Nanobody design against a WYL domain-containing protein from Clostridium sp. BL8

The nanobody covered a largely hydrophobic surface of this Clostridium protein, formed by beta strands and the loops beside them. All structures and outcomes described here were computed, not measured.

Target: MYDNYLKTSLEAHKAINIMYMKNSEITQRKIKVLKIRDEDIEAFCYLRHGIRHFRKENILAVEYIQ

Starting nanobody: QVQLVETGGGLVQPGGSLRLSCAASGFIFNFFLTGWARQVPGKGLEWVSYILNDGRIRYQDSVKGRFTISRDNAKSTVYLQMNSLKPEDTAVYYCATLPAEEIFSGNGFSWGQGTQVTVSS

The predicted pose of the binder on its target:
Amino acid sequence: MYDNYLKTSLEAHKAINIMYMKNSEITQRKIKVLKIRDEDIEAFCYLRHGIRHFRKENILAVEYIQ
Amino acid sequence: QVQLVETGGGLVQPGGSLRLSCAASGFIFNFFLTGWARQVPGKGLEWVSYILNDGRIRYQDSVKGRFTISRDNAKSTVYLQMNSLKPEDTAVYYCATLPAEEIFSGNGFSWGQGTQVTVSS
């Protein structure tokens, strides 16, 4: 899984990009992780301009933003 | 550039089965995701099933238990076995693949031309 990316976003307060599956759609999301749980994360989503929950199993890929 | 060709569509009765095939021309060198999406009449495009390069396989809830995705790496081919077909499965089915180097490029998916599946009595 992408735990190191998620922890880095949380601890350094930095945005990351994820590829995410929801409702049969794959989208790219820019997020800043606020809380990490066992099955999901709570993060600010720049696309939706608000706090959202993302299921870890639906995170397909993650990259650091330069 | 990878070219994808879908085959196996057709007309079947409810409860019937079809197997879709997606053959890639050239090498699939470093794909991240390969799978199937469908265009249901009057609706947008929706992902049905996919395989990730880390071994994860996913299915849309509406097809779980009825559809099975598989791949043959030696043949660069991906299959979708569709059982217990229902009228709501009627759609154009597209094969797609995403190379690993294209994950965040903004236009990295390669798509096939589509194959029509019609489920009707």
């Amino acid at each position: 899984m992408y735990d190191n990316y998620l922890k880095t976003s949380l601890e350094a307060h930095k945005a990351i990009n994820i590829m995410y599956m929801k409702n049969s759609e794959i989208t790219q999301r820019k997020i800043k992780v606020l809380k990490i749980r066992d099955e999901d994360i709570e993060a600010f989503c720049y696309l939706r301009h608000g706090i959202r929950h993302f299921r870890k199993e639906n995170i397909l890929a993650v990259e650091y933003i330069q | 550039q990878v070219q994808l060709v879908e085959t196996g569509g057709g007309l079947v009765q409810p409860g019937g089965s079809l197997r879709l095939s997606c053959a890639a021309s050239g090498f699939i060198f470093n794909f991240f995701l390969t799978g199937w999406a469908r265009q249901v009449p009057g609706k947008g495009l929706e992902w049905v099933s996919y395989i990730l390069n880390d071994g994860r396989i996913r299915y849309q809830d509406s097809v779980k238990g009825r559809f099975t995705i598989s791949r043959d790496n030696a043949k660069s081919t991906v299959y979708l076995q569709m059982n217990s077909l229902k009228p709501e499965d009627t759609a154009v089915y597209y094969c797609a693949t995403l190379p690993a180097e294209e994950i965040f490029s903004g236009n990295g998916f390669s798509w096939g031309q589509g194959t029509q599946v019609t489920v009707s009595s």

Residues are numbered sequentially along each chain, without an antibody scheme. At the start, the binder's framework residue Trp47 lay against target Met21, Ser24, Glu25 and Ile26. From CDR2, Tyr50 touched target Met21 and Leu60, while Arg56 hydrogen-bonded to the backbone of Ile59 and Leu60. CDR1 placed Phe32 on target Leu60 and Ala61, and CDR3 brought Leu98, Ile103 and Phe104 to target Met19. Substituted residues always belong to the binder, and each round was compared with the best design so far.

Round 1. Introducing histidine in place of Arg58 and leucine in place of Pro99 kept predicted affinity about level. In CDR2, Arg58 had only grazed target Glu57, whereas histidine rested on Met21, which binder Trp47 stopped touching. Position 99 in CDR3 made no lasting contact either way. The starting design was retained.

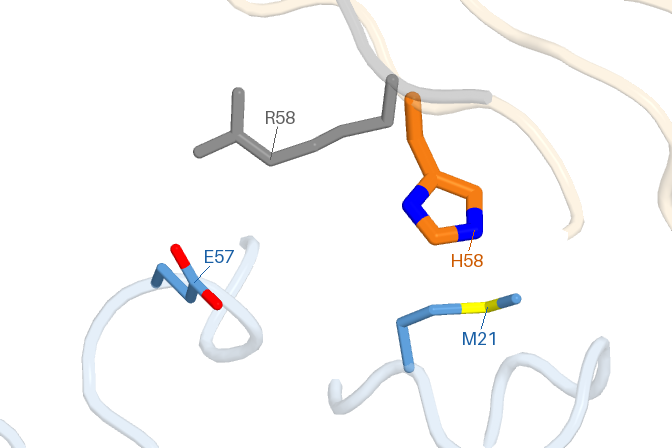
Histidine in place of Arg58 near target Met21 and Glu57, with the old side chain gray, the new one orange and target residues blue. Throughout, dashed lines are the polar contacts of just the one model drawn; a bond that most other predictions lack is treated as absent in the text.

Round 2. With leucine in place of Tyr50 and tryptophan in place of Arg58, the modelled interaction was greatly strengthened. Tryptophan lay against target Met21 and hydrogen-bonded to Asn58, while leucine only brushed Met21, Ile26 and Leu60. Binder Leu52, Arg56 and Lys64 gained contacts with target Leu60, Tyr2 and Glu57 respectively, although Phe32 and Leu98 lost theirs. The smaller leucine may have let CDR2 settle differently. Both substitutions were carried forward.

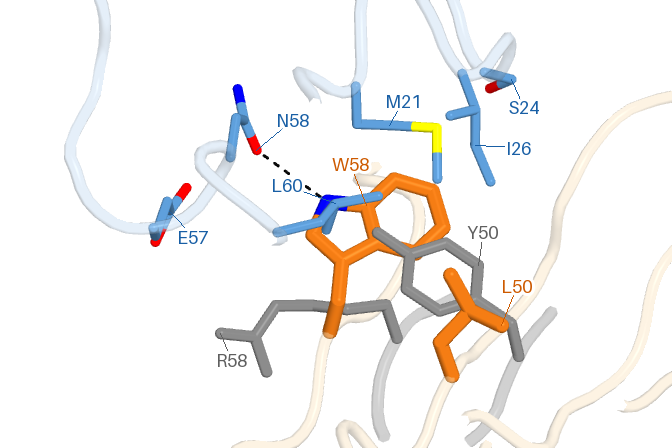
Leucine in place of Tyr50 and tryptophan in place of Arg58, with target Met21, Ile26, Asn58 and Leu60.

Round 3. Glycine in place of Asn53 and serine in place of Phe104 gave a large loss of predicted affinity, and the complex could not be modelled reliably. Asn53 in CDR2 had scarcely reached target Tyr2, but Phe104 had covered Asn17, Ile18, Met19, Gln28, Ala61, Val62 and Glu63. Leaving that patch to a small polar serine was the likelier cause.

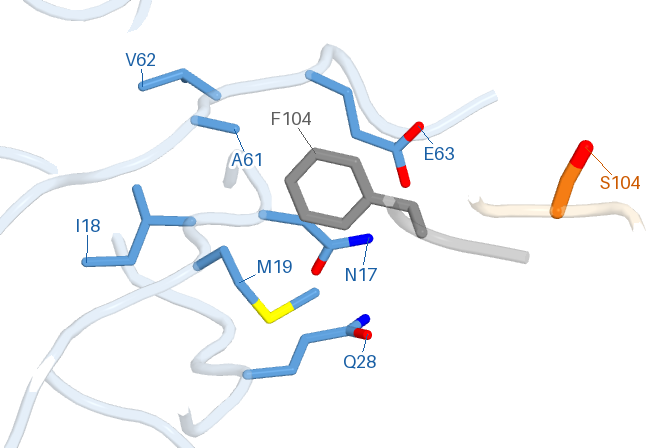
Serine in place of Phe104, laid onto the earlier pose beside target Asn17, Met19, Gln28 and Ala61.

Round 4. For valine in place of Phe31 and serine in place of Thr34, the model expected binding to rise. Neither CDR1 position held a steady contact before or after, so any effect was probably indirect. Binder Phe32 regained target Ala61, Leu50 settled on Met21, and Trp58 reached Ser24. The Trp58 hydrogen bond, the Lys64 salt bridge and binder Phe109's contact with target Ile26 were lost. This became the best design so far.

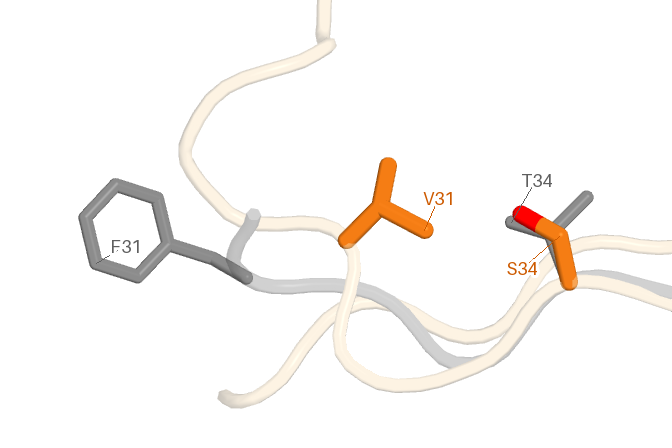
Valine in place of Phe31 and serine in place of Thr34, with the old binder laid onto the new pose and no target residue nearby.

Round 5. Introducing leucine in place of Phe32 and tyrosine in place of Leu50 sharply lowered predicted affinity. Phe32 had rested on target Ala61, and Leu50 on Met21 and Ile26. With no dependable model of the variant, the two effects could not be separated.

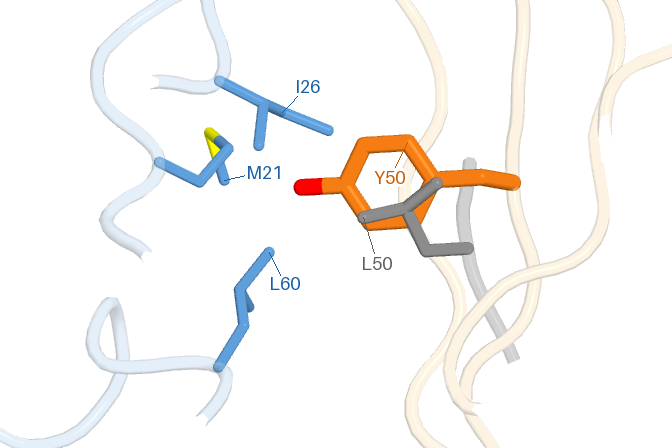
Tyrosine in place of Leu50, with target Met21, Ile26 and Leu60.

Round 6. In the variant with tyrosine in place of Arg56 and methionine in place of Leu98, the predicted interaction was greatly weakened. Arginine had lain against target Tyr2 and hydrogen-bonded to both it and the backbone of Ile59 and Leu60. Tyrosine bonded only to the backbone of Glu57. Since methionine preserved Leu98's contact with target Met19, losing arginine's multiple hydrogen-bond donors probably mattered more.

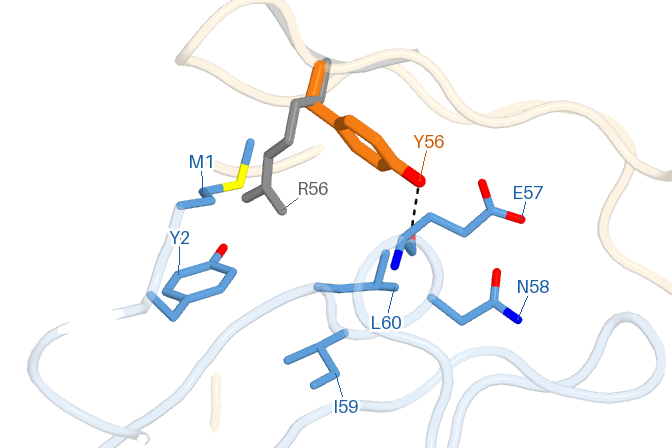
Tyrosine in place of Arg56, with target Tyr2, Glu57, Ile59 and Leu60.

Round 7. Methionine in place of Arg56 and tyrosine in place of Phe104 brought a large predicted loss, with no trustworthy pose. Methionine could not supply arginine's side-chain hydrogen bonds, and tyrosine added a hydroxyl that the patch around target Met19 may not have accommodated. Either could have been responsible.

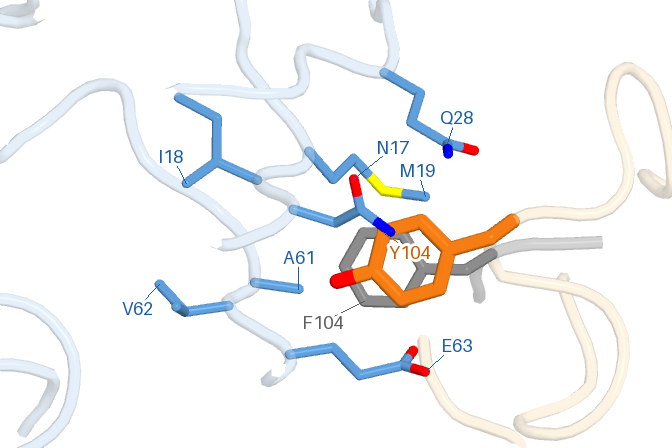
Tyrosine in place of Phe104, with target Asn17, Met19, Gln28 and Ala61.

Round 8. For serine in place of Phe29 and aspartate in place of Asn53, binding was expected to rise. Neither position, in CDR1 and CDR2 respectively, touched the target steadily before or after, and the contacts did not explain the gain. The variant became the best design so far.

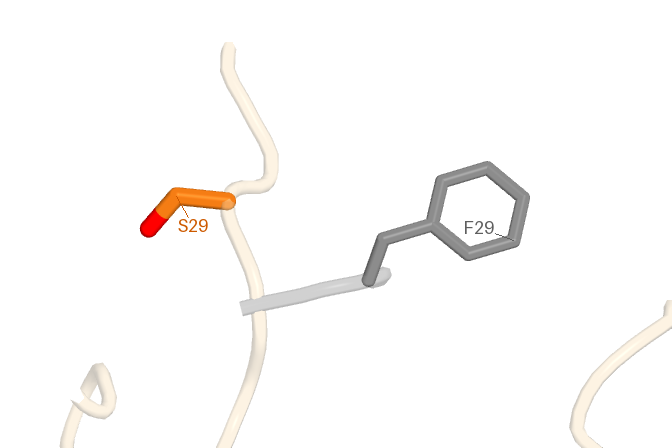
Serine in place of Phe29, with the old binder laid onto the new pose and no target residue nearby.

Round 9. Introducing tyrosine in place of both Leu33 and Phe104 lowered predicted affinity steeply and left the pose uncertain. Leu33 in CDR1 had only skimmed target Ile26 and Leu60. Suspicion therefore fell mainly on the change to the extensively packed Phe104, although crowding at position 33 remained possible.

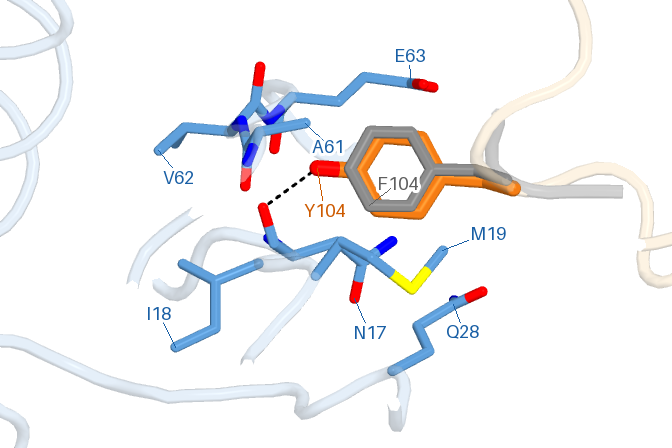
Tyrosine in place of Phe104, with target Ile18, Met19, Val62 and Glu63.

Round 10. With proline in place of Arg56 and tyrosine in place of Phe104, the modelled interaction was much weaker, and no reliable pose emerged. Proline could not donate hydrogen bonds to the target backbone at Ile59 and Leu60 and may have distorted CDR2. Its effect was inseparable from that of the tyrosine.

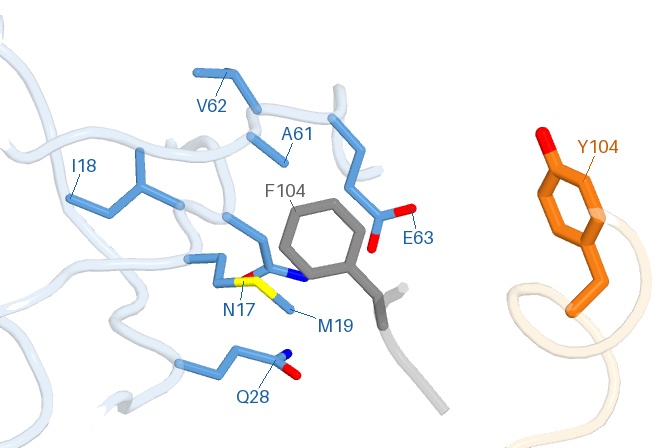
Tyrosine in place of Phe104, laid onto the earlier pose beside target Asn17, Met19 and Ala61.

Round 11. Methionine in place of Arg56 and leucine in place of Phe104 produced a large drop in predicted affinity, again without a dependable pose. Leucine kept position 104 hydrophobic but lacked the flat ring that had spanned the target strands, and the hydrogen-bond donors at position 56 were removed too.

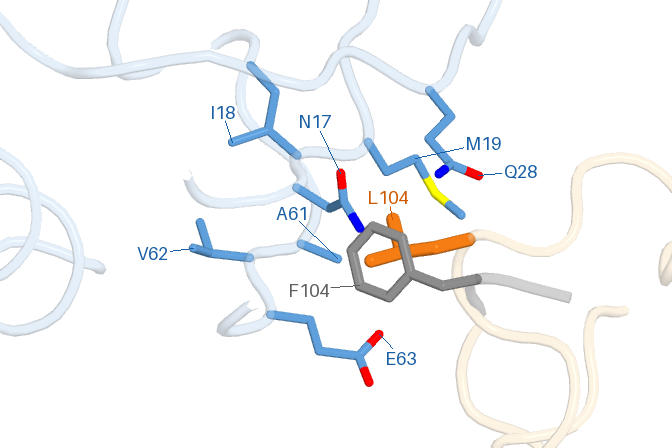
Leucine in place of Phe104, with target Asn17, Met19, Gln28 and Ala61.

Round 12. For proline in place of Leu50 and methionine in place of Phe104, the model expected binding to fall a long way. Both new residues touched the same target residues as their predecessors, but binder Trp47 lost target Met21, Trp58 lost Ser24, and Ile103 lost Met19. Proline may have strained its strand, or methionine may have filled the patch less snugly.

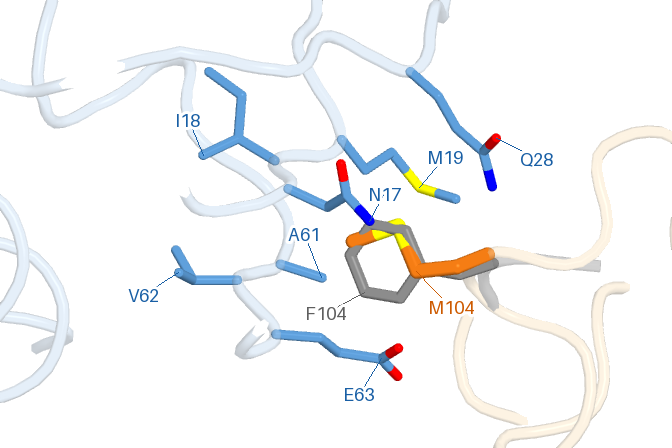
Methionine in place of Phe104, with target Asn17, Met19, Gln28 and Ala61.

Round 13. Introducing threonine in place of Ser34 and arginine in place of Trp58 left predicted affinity about unchanged. Position 34 still made no steady contact. Arginine kept target Met21, gave up Ser24, and both touched Glu57 and hydrogen-bonded to its backbone. Binder Gln60 and Asp61 reached target Asn23, while Trp47 lost Met21. Tryptophan thus appeared replaceable, though the variant was not adopted.

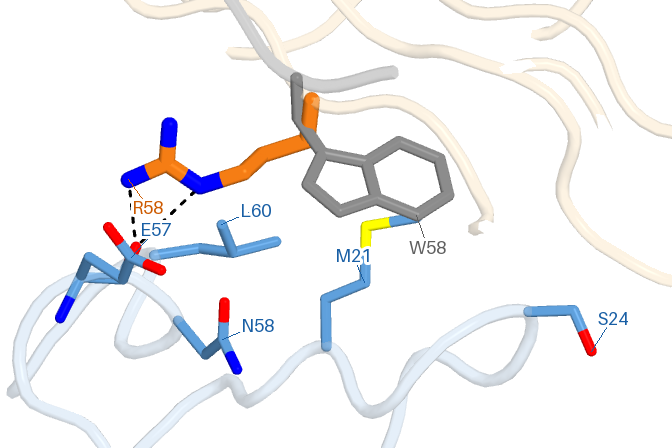
Arginine in place of Trp58, with target Met21, Ser24 and Glu57.

Round 14. In the variant with leucine in place of both Phe32 and Phe109, the predicted interaction was greatly weakened. Leu32 hardly reached target Ala61, position 109 in CDR3 lost its faint contact with Ile26, and binder Leu50 also left Ile26. The smaller side chains may have left the interface underpacked.

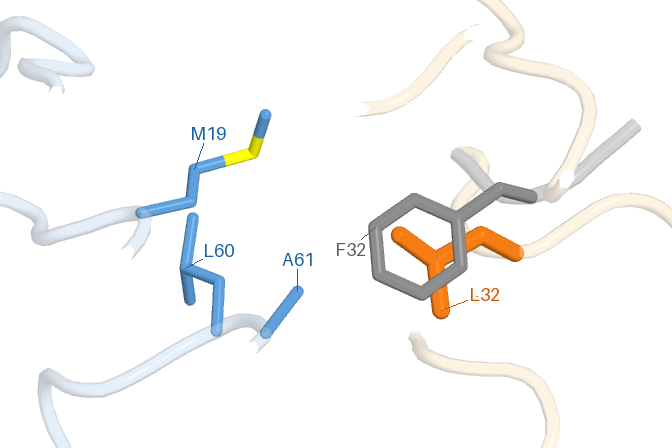
Leucine in place of Phe32, with target Met19, Leu60 and Ala61.

Round 15. Tyrosine in place of Leu50 and arginine in place of Trp58 gave a large predicted loss. Tyrosine touched target Met21 and Leu60 rather than Met21 and Ile26, and arginine made only a hydrogen bond to the Glu57 backbone. Because Arg58 had been tolerated alongside Leu50 in round 13, the bulkier tyrosine seemed the main liability.

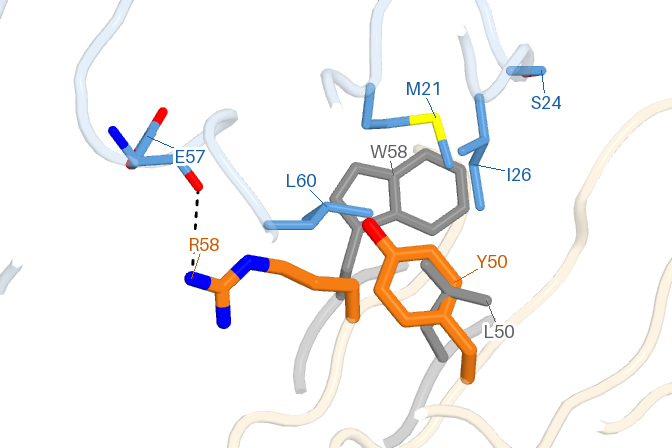
Tyrosine in place of Leu50 and arginine in place of Trp58, with target Met21, Ile26, Glu57 and Leu60.

Round 16. For phenylalanine in place of Leu33 and methionine in place of Phe109, binding was expected to hold. The new ring settled on target Ile26, perhaps compensating as binder positions 50 and 109 lost touch with it. Phe109 therefore looked dispensable here, pointing toward Phe32 as the costlier loss in round 14. The best design so far stood.

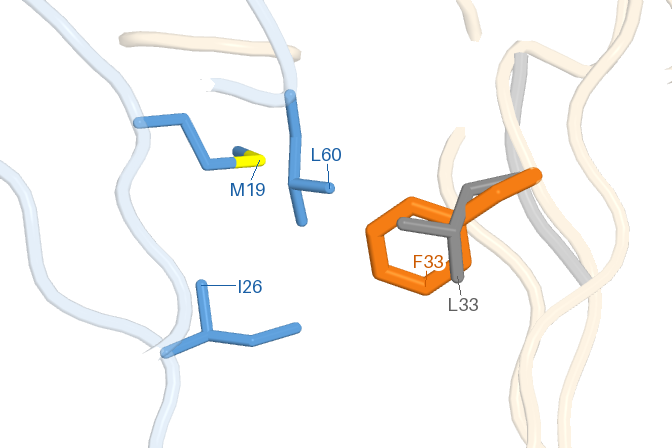
Phenylalanine in place of Leu33, with target Met19, Ile26 and Leu60.

Round 17. Introducing leucine in place of Pro99 and arginine in place of Glu102 kept predicted affinity about the same. Neither CDR3 position touched the target consistently before or after, which probably explained why even a charge reversal was tolerated. Neither substitution was kept.

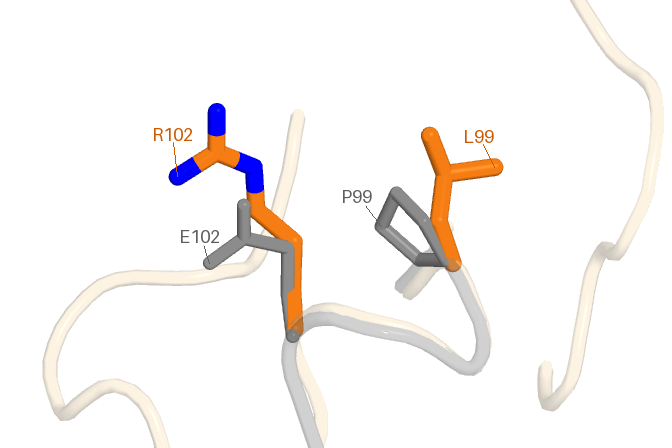
Leucine in place of Pro99 and arginine in place of Glu102, with no target residue nearby.

Round 18. With tyrosine in place of Phe32 and leucine in place of Phe104, the modelled interaction was greatly weakened and the pose became unreliable. Both original rings had touched target Ala61, so an added hydroxyl on one and the removal of the other may each have disturbed that region.

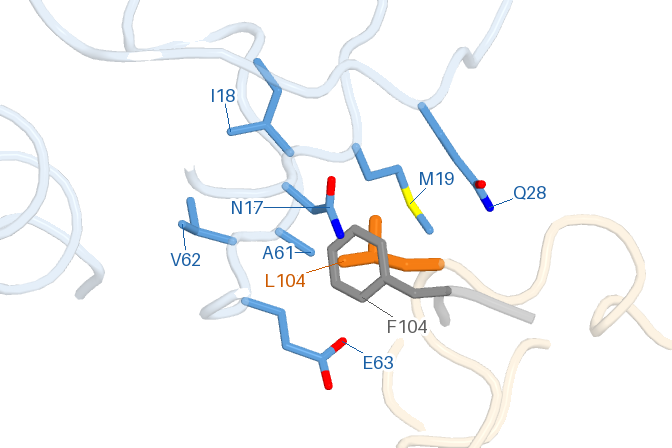
Leucine in place of Phe104, with target Met19, Ala61, Val62 and Glu63.

The best design overall came from round 8. It carried Ser29, Val31, Ser34, Leu50, Asp53 and Trp58, had a confidently modelled interface, and was predicted to bind far better than the start.

Final nanobody: QVQLVETGGGLVQPGGSLRLSCAASGFISNVFLSGWARQVPGKGLEWVSLILDDGRIWYQDSVKGRFTISRDNAKSTVYLQMNSLKPEDTAVYYCATLPAEEIFSGNGFSWGQGTQVTVSS

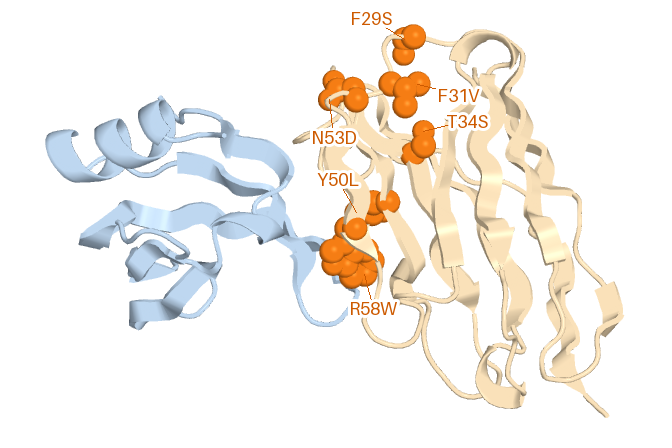
The final complex, with the target pale blue, the binder pale orange and side chains that differ from the start as orange spheres.

The predictions favored a hydrophobic footprint with hydrogen bonds at its edges. On the binder, that meant phenylalanine at position 104 across the target strands around Met19, flanked by Leu98 and Ile103, and phenylalanine at position 32 on target Ala61. It also meant a compact leucine at position 50 on target Met21 and Ile26, Leu52 on Leu60, and arginine at position 56 bonding to Tyr2 and the Ile59 and Leu60 backbone. Binder Trp47, never varied, covered target Met21 and Ser24 to Ile26, while position 58 accepted tryptophan or arginine against Met21.

The predictions argued against replacing binder Phe32, Arg56 or Phe104, even conservatively, and against tyrosine or proline at position 50. Every substitution was tested in a pair, so these preferences remained inferences. Binder positions 99, 102 and 109 looked tolerant, and the predicted gains from positions without steady contacts remained unexplained.